Successive changes to a nanobody against a Paenibacillus DUF2642 domain

The target was a DUF2642 domain-containing protein from Paenibacillus, and the binder was a nanobody, a single antibody domain that binds mainly through three loops, CDR1 to CDR3. Both chains are numbered sequentially.

Target sequence: MSFEQLLSTHIGRTIEVFLANEFFSGQLLSVNNGTFTINFVDSYSSTQLTILIQSVEYLRVLLIFP

Starting nanobody: QVQLVESGGGLVQAGGSLRLSCAASGFPAELHTIAWYRQAPGKEREWVAAILPDGSFTKYADSVKGRFTISRDNAKNTVYLQMNSLKPEDTAVYYCYVARLGQYWGQGTQVTVSA

In the starting model, the binder lay across a target surface centred on two aromatic residues, F18 and F23. From CDR1, T33 hydrogen-bonded to target E16 and R60. CDR2 covered F18 with A50, L52, F57 and K59, and K59 also formed a salt bridge with target E57. In CDR3, Y97 lay against F23 and F40 and hydrogen-bonded to S25, while R100 and L101 rested on P66. Framework residues Y37, W47 and D62 completed the contact around F23 and N21.

Each mutant below was compared with the parent, the best design so far, and replaced it only if predicted to bind better. Structures and binding changes alike were computed, and no measurement has confirmed them.

1. The first mutant carried L52R in CDR2 and L101F in CDR3. Once L52R + L101F was adopted, the binder was predicted to bind the target more loosely. In the parent, L52 lay against target F18, Y58 and R60, and L101 against P66. The mutant's binding position could not be modelled reliably, so its new contacts are unknown. Arginine may have suited position 52 poorly because it put a positive charge near R60, itself positive.

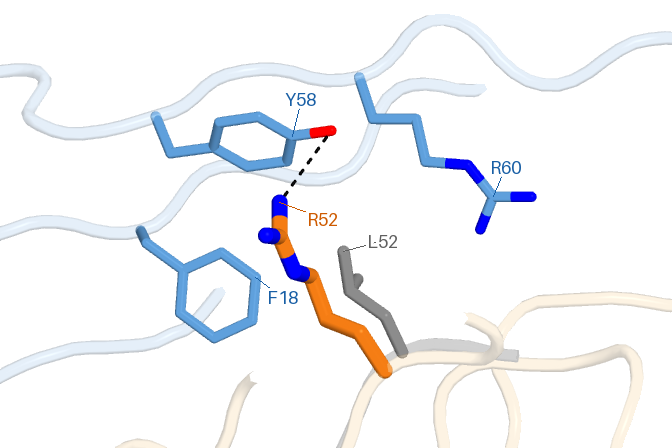
Close-up of L52R with target residues F18, Y58 and R60 in blue, the old side chain in gray and the new one in orange. Dashes in these pictures mark polar contacts in a single prediction; only those that persist from model to model count as bonds in the text.

2. The next mutant combined L52V and F57Y in CDR2 with A99L in CDR3. It was predicted to show weaker binding than the parent. L52 and F57 both covered target F18, and A99 sat against S25. Again no dependable placement emerged. Leucine at 99 possibly set too much greasy bulk against a polar serine, but the three changes were not separated.

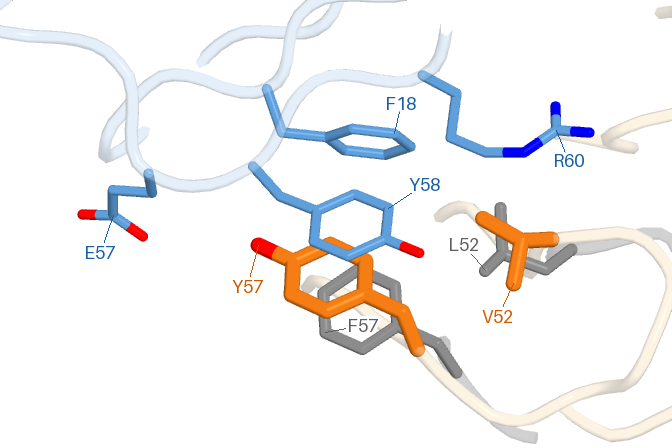
Close-up of L52V and F57Y beside target residues F18, E57, Y58 and R60.

3. Two CDR2 changes followed, A50L and P53Y. Here A50L + P53Y was predicted to lower binding. The small A50 had rested on target F18, and P53 on R60. The model gave no trustworthy view of the replacements. Both new side chains were much larger than the old ones, and crowding is a plausible reason.

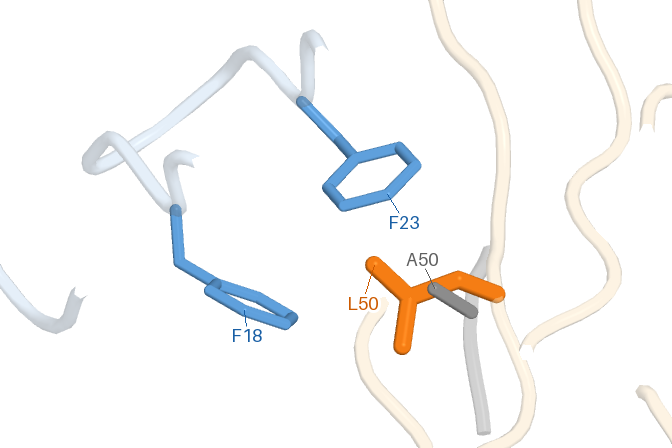
Close-up of A50L beside target residues F18 and F23.

4. This mutant joined T33H in CDR1 to Y97Q and R100W in CDR3. Its predicted binding strength seemed far lower than the parent's. T33 had hydrogen-bonded to target E16 and R60, Y97 had covered F23 and F40 and bonded to S25, and R100 had touched P66. The new pose was too uncertain to read. Glutamine lacks the aromatic ring that Y97 offered F23, which may have contributed.

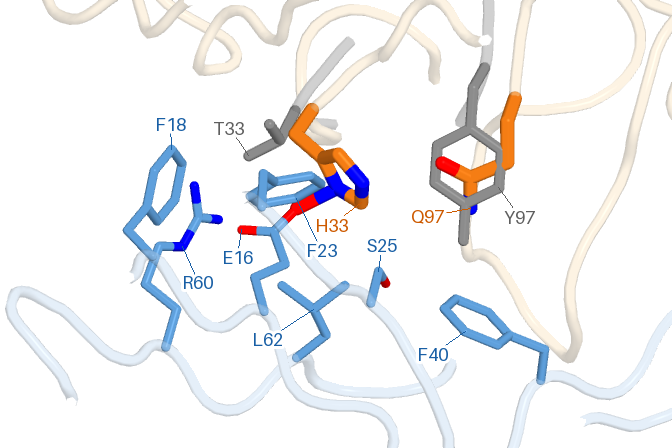
Close-up of T33H and Y97Q beside target residues E16, F18, F23, S25, F40, R60 and L62.

5. L52N in CDR2 was tried with R100Y and L101Y in CDR3. Against the parent, L52N + R100Y + L101Y was predicted to lose on binding. L52 had lain on F18, Y58 and R60 of the target, and both CDR3 residues on P66. How the mutant sat could not be settled. Asparagine's polar side chain was probably a poor exchange for leucine beside F18.

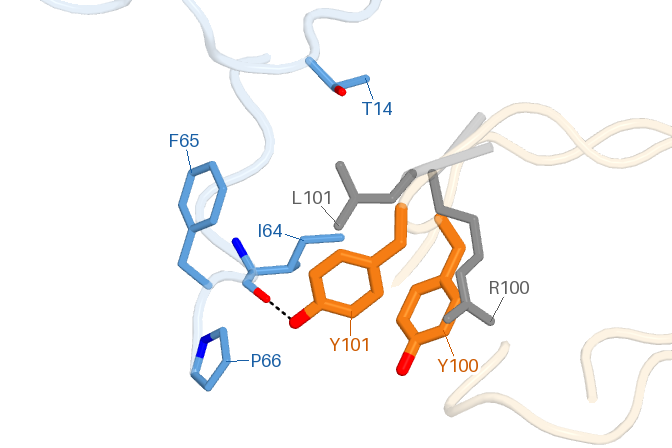
Close-up of R100Y and L101Y beside target residues T14, I64, F65 and P66.

6. Two neighbouring CDR3 residues were changed, A99N and R100N. Once A99N + R100N was adopted, the binder was predicted to bind the target more tightly, and this mutant became the parent. A99 had only rested on target S25, whereas N99 also hydrogen-bonded to it. N100 lost the contact with P66 and found no steady replacement. Nearby, Y97 exchanged its hydrogen bond to S25 for simple contact, and D62 gained one to N21. Asparagine's polar side chain plausibly suited the serine, though the two changes were not tested apart.

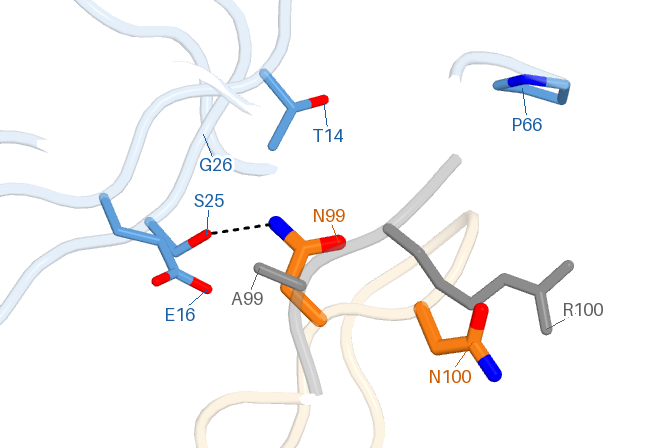
Close-up of A99N and R100N beside target residues T14, E16, S25, G26 and P66.

7. The new parent received A50I and P53Y in CDR2 and Y97F in CDR3. This mutant was predicted to show much weaker binding than the parent. I50 reached both F18 and F23 of the target, and F97 kept F23 and S25 while adding F40. Y53, however, made only marginal contact with R60, and W47 and L52 both came away from F18. The bulkier residue at 50 may have displaced its neighbours, although the contacts do not fully account for so large a drop.

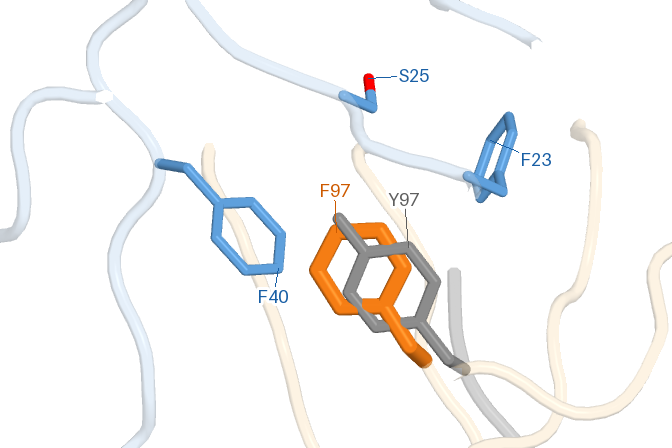
Close-up of Y97F beside target residues F23, S25 and F40.

8. L52F in CDR2 was combined with Y97E and Q103R in CDR3. Here L52F + Y97E + Q103R was predicted to lower binding. F52 kept all of L52's partners: F18, Y58 and R60 of the target. E97 had little more than a grazing contact with F23, and R103 lost the parent's hydrogen bond to the backbone of S25. A charged glutamate is an unlikely partner for phenylalanine, which may explain part of the loss.

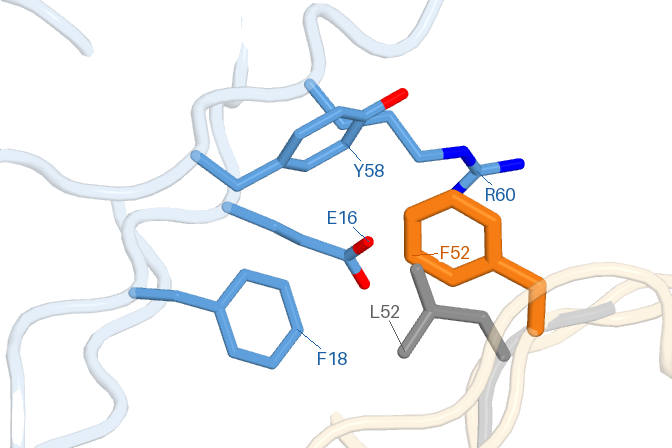
Close-up of L52F beside target residues E16, F18, Y58 and R60.

9. This mutant carried D54Y in CDR2 with Y97L and L101I in CDR3. Its binding strength seemed, by prediction, far lower than the parent's. D54 and L101 had no steady target contact in the parent, whereas Y97 lay against target F23 and S25. The mutant's pose could not be trusted. Leucine is greasy but not aromatic, so it may have been a weaker partner for F23.

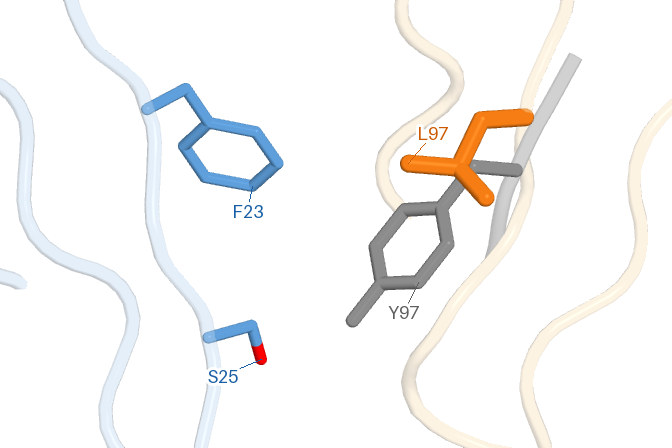
Close-up of Y97L beside target residues F23 and S25.

10. K59R in CDR2 was tried with N99D and L101A in CDR3. Against the parent, K59R + N99D + L101A was predicted to lose on binding. R59 formed a salt bridge with target E57 and still covered F18. D99 kept both the hydrogen bond and the contact with S25, and position 101 touched nothing steadily before or after. T33 did lose its contact with F23, but on the whole the contacts leave the result unexplained.

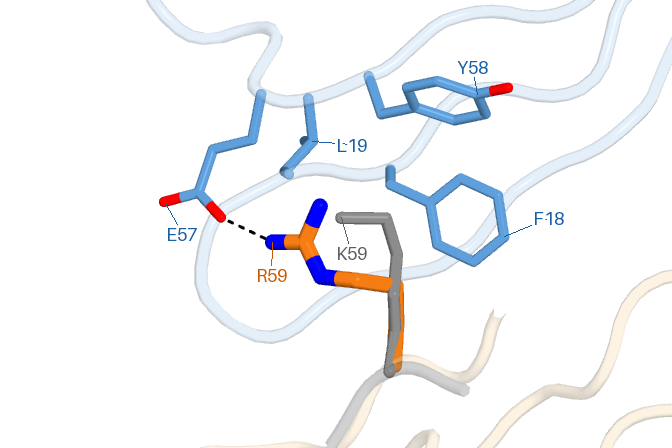
Close-up of K59R beside target residues F18, L19, E57 and Y58.

11. T33W in CDR1 was joined by K59R in CDR2 and L101I in CDR3. Once T33W + K59R + L101I was adopted, the binder was predicted to bind the target far more loosely. In the parent, T33 hydrogen-bonded to target E16 and R60 and rested on F23. No reliable arrangement was found for the mutant. Tryptophan was probably too large for a place held by a small polar residue.

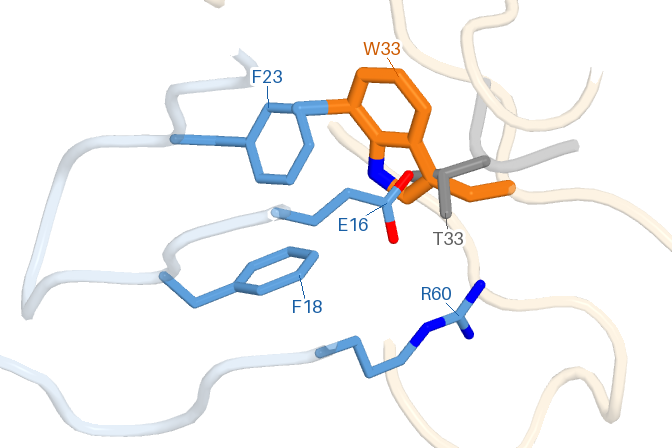
Close-up of T33W beside target residues E16, F18, F23 and R60.

12. The next pair was T33I in CDR1 and Y97W in CDR3. The mutant was predicted to show far weaker binding than the parent. Both old residues touched target F23, and T33 also bonded to E16 and R60. The new placement remained unclear. Isoleucine's side chain cannot form hydrogen bonds, a likely handicap beside two charged residues.

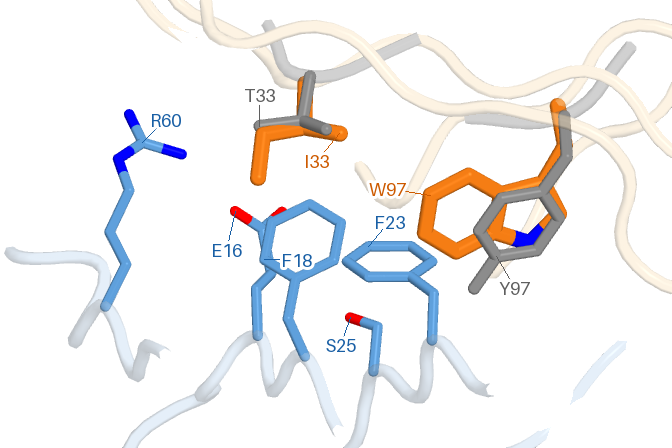
Close-up of T33I and Y97W beside target residues E16, F18, F23, S25 and R60.

13. T33A in CDR1 was paired with L52V in CDR2. Here T33A + L52V was predicted to raise binding, and the mutant became the parent. A33 lost the bond to target R60 but kept one to E16 through its own backbone, and still rested on F23. V52 held F18, Y58 and R60 just as leucine had. H32 newly reached L62 and I64, while D62 let go of N21. The smaller side chains may have allowed a closer fit, but neither change can be credited alone.

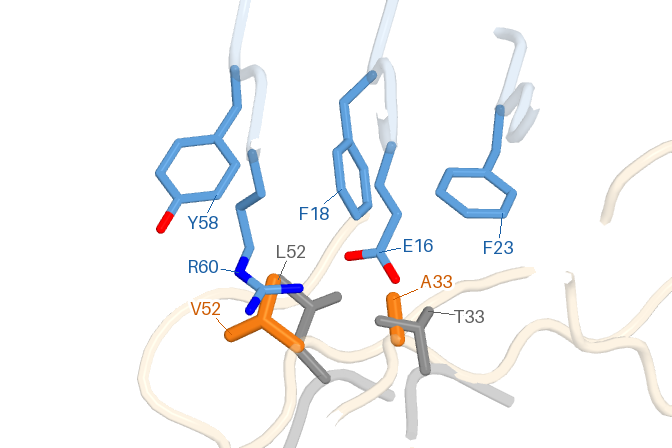
Close-up of T33A and L52V beside target residues E16, F18, F23, Y58 and R60.

14. P53L in CDR2 was combined with L101D in CDR3. Binding strength for P53L + L101D seemed, by prediction, lower than for the parent. P53 had rested on target R60, and L101 by now on I64 and P66; both replacements lost steady contact. H32 also left I64. Aspartate's negative charge was probably unwelcome beside such greasy residues.

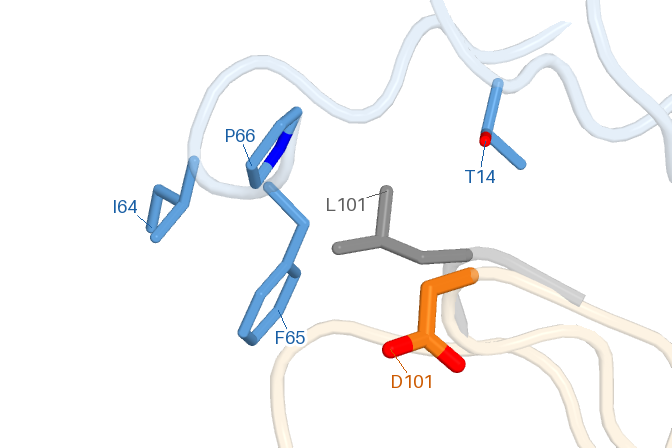
Close-up of L101D beside target residues T14, I64, F65 and P66.

15. Two CDR3 changes came next, L101Y and Q103S. Against the parent, L101Y + Q103S was predicted to lose on binding by a wide margin. Y101 covered I64, F65 and P66 of the target and hydrogen-bonded to the backbone of I64 and F65. S103 gave up Q103's contact with F40 but bonded to the backbone of V41, and Y97 took up F40. These contacts do not explain the drop.

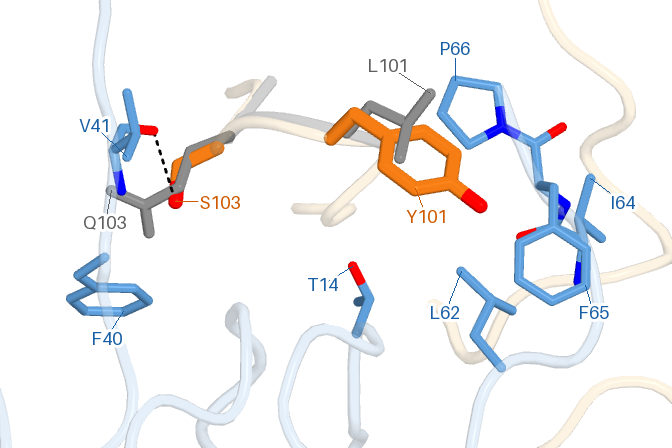
Close-up of L101Y and Q103S beside target residues T14, F40, V41, L62, I64, F65 and P66.

16. A33T in CDR1, restoring the original threonine, was joined by N100Y and L101Y in CDR3. Once A33T + N100Y + L101Y was adopted, the binder was predicted to bind the target more tightly, and it became the parent. T33 regained hydrogen bonds to target E16 and R60. Y101 bonded to the backbone of F65, Y100 met F65 and P66 only lightly, and D62 recovered N21. Threonine's polar group plausibly suited the two charged residues, although the tyrosines changed at the same time.

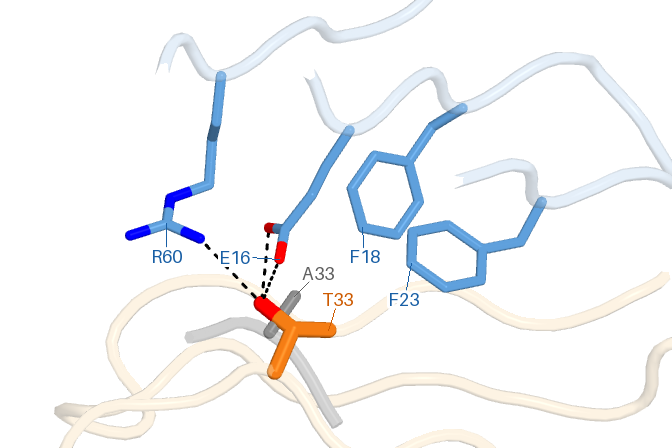
Close-up of A33T beside target residues E16, F18, F23 and R60.

17. Three adjacent CDR3 residues became arginine: Y100R, Y101R and G102R. The mutant was predicted to show stronger binding than the parent, and it took the parent's place. R100 stayed at the edge of target F65 and P66, and R101 gave up F65 for a slight contact with V41. R102, where glycine had offered no side chain, lay against V41 and S43 and hydrogen-bonded to S43. That new polar reach is a possible reason, but the arginines were not tested singly.

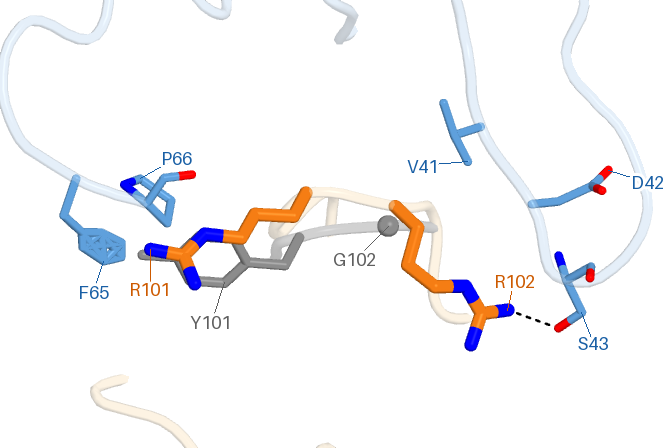
Close-up of Y101R and G102R beside target residues V41, D42, S43, F65 and P66.

18. T33I in CDR1 was tried again, now with N99A in CDR3. Here T33I + N99A was predicted to lower binding severely. T33 had bonded to target E16 and R60, and N99 to both the side chain and the backbone of S25. The mutant's position could not be modelled with confidence. Neither new side chain can hydrogen-bond, which probably cost the binder at both places.

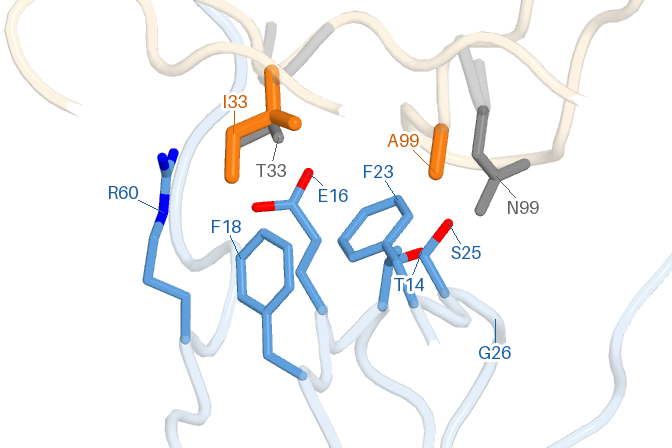
Close-up of T33I and N99A beside target residues T14, E16, F18, F23, S25, G26 and R60.

19. F57L and K59A in CDR2 were combined with R100P in CDR3. Binding strength for this mutant seemed, by prediction, far lower than for the parent. L57 kept F18 and Y58 of the target. A59 still touched F18 but lost the salt bridge with E57 and the hydrogen bonds to the backbone of L19 and A20. P100 made only slight contact, and N99 lost its bond to the S25 side chain. The missing positive charge at 59 is a likely contributor.

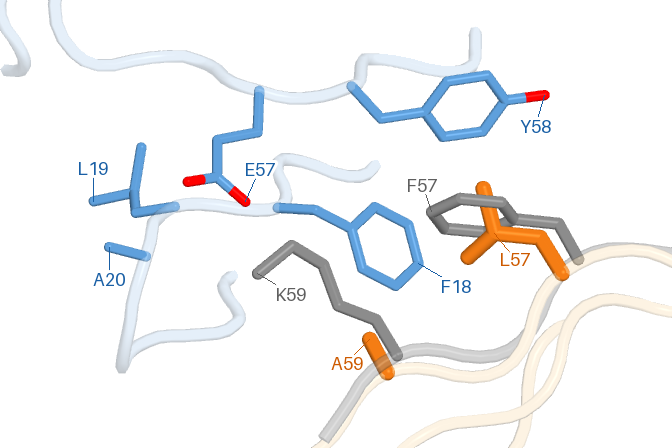
Close-up of F57L and K59A beside target residues F18, L19, A20, E57 and Y58.

The best design was therefore mutant 17. It differed from the start by L52V, A99N, L101R and G102R, since positions 33 and 100 had returned to their original residues. It was predicted to bind far better than the starting design.

Final nanobody: QVQLVESGGGLVQAGGSLRLSCAASGFPAELHTIAWYRQAPGKEREWVAAIVPDGSFTKYADSVKGRFTISRDNAKNTVYLQMNSLKPEDTAVYYCYVNRRRQYWGQGTQVTVSA

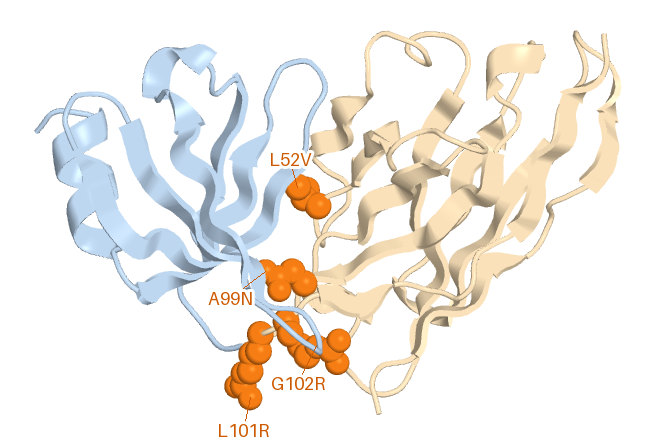
The whole final complex, with the target in pale blue, the binder in pale orange and the side chains that differ from the start as orange spheres.

What the predictions favor on this target is a binder that covers F18 and F23 and answers the polar residues around them. Position 33 carried much of this, and favored a small residue: threonine bonded to E16 and R60, alanine was tolerated in one improved mutant, and histidine, tryptophan and isoleucine appeared only in mutants predicted to be much worse. Position 97 favored tyrosine against F23, as all five replacements, aromatic ones included, came in losing mutants. At 99, asparagine matched S25, while leucine, aspartate and alanine did not succeed.

In CDR2, position 52 favored a modest greasy side chain. Valine was carried forward once, though it also appeared in a losing mutant, and arginine, asparagine and phenylalanine fared worse. Small alanine at 50, phenylalanine at 57 and a positive charge at 59, facing E57, were the safest choices. Arginine at 102 offered a promising bond to S43. The evidence at 100 and 101 was mixed, with tyrosine at both found in better and worse mutants, but aspartate at 101 is best avoided.

Above all, the predictions advise against bulk at 33 and 50, and against losing hydrogen bonds at 33 and 99 together. Because nearly every change was tested in company, these remain preferences rather than rules. Contact counts alone were also a poor guide, since some mutants with rich contacts were still predicted to bind worse.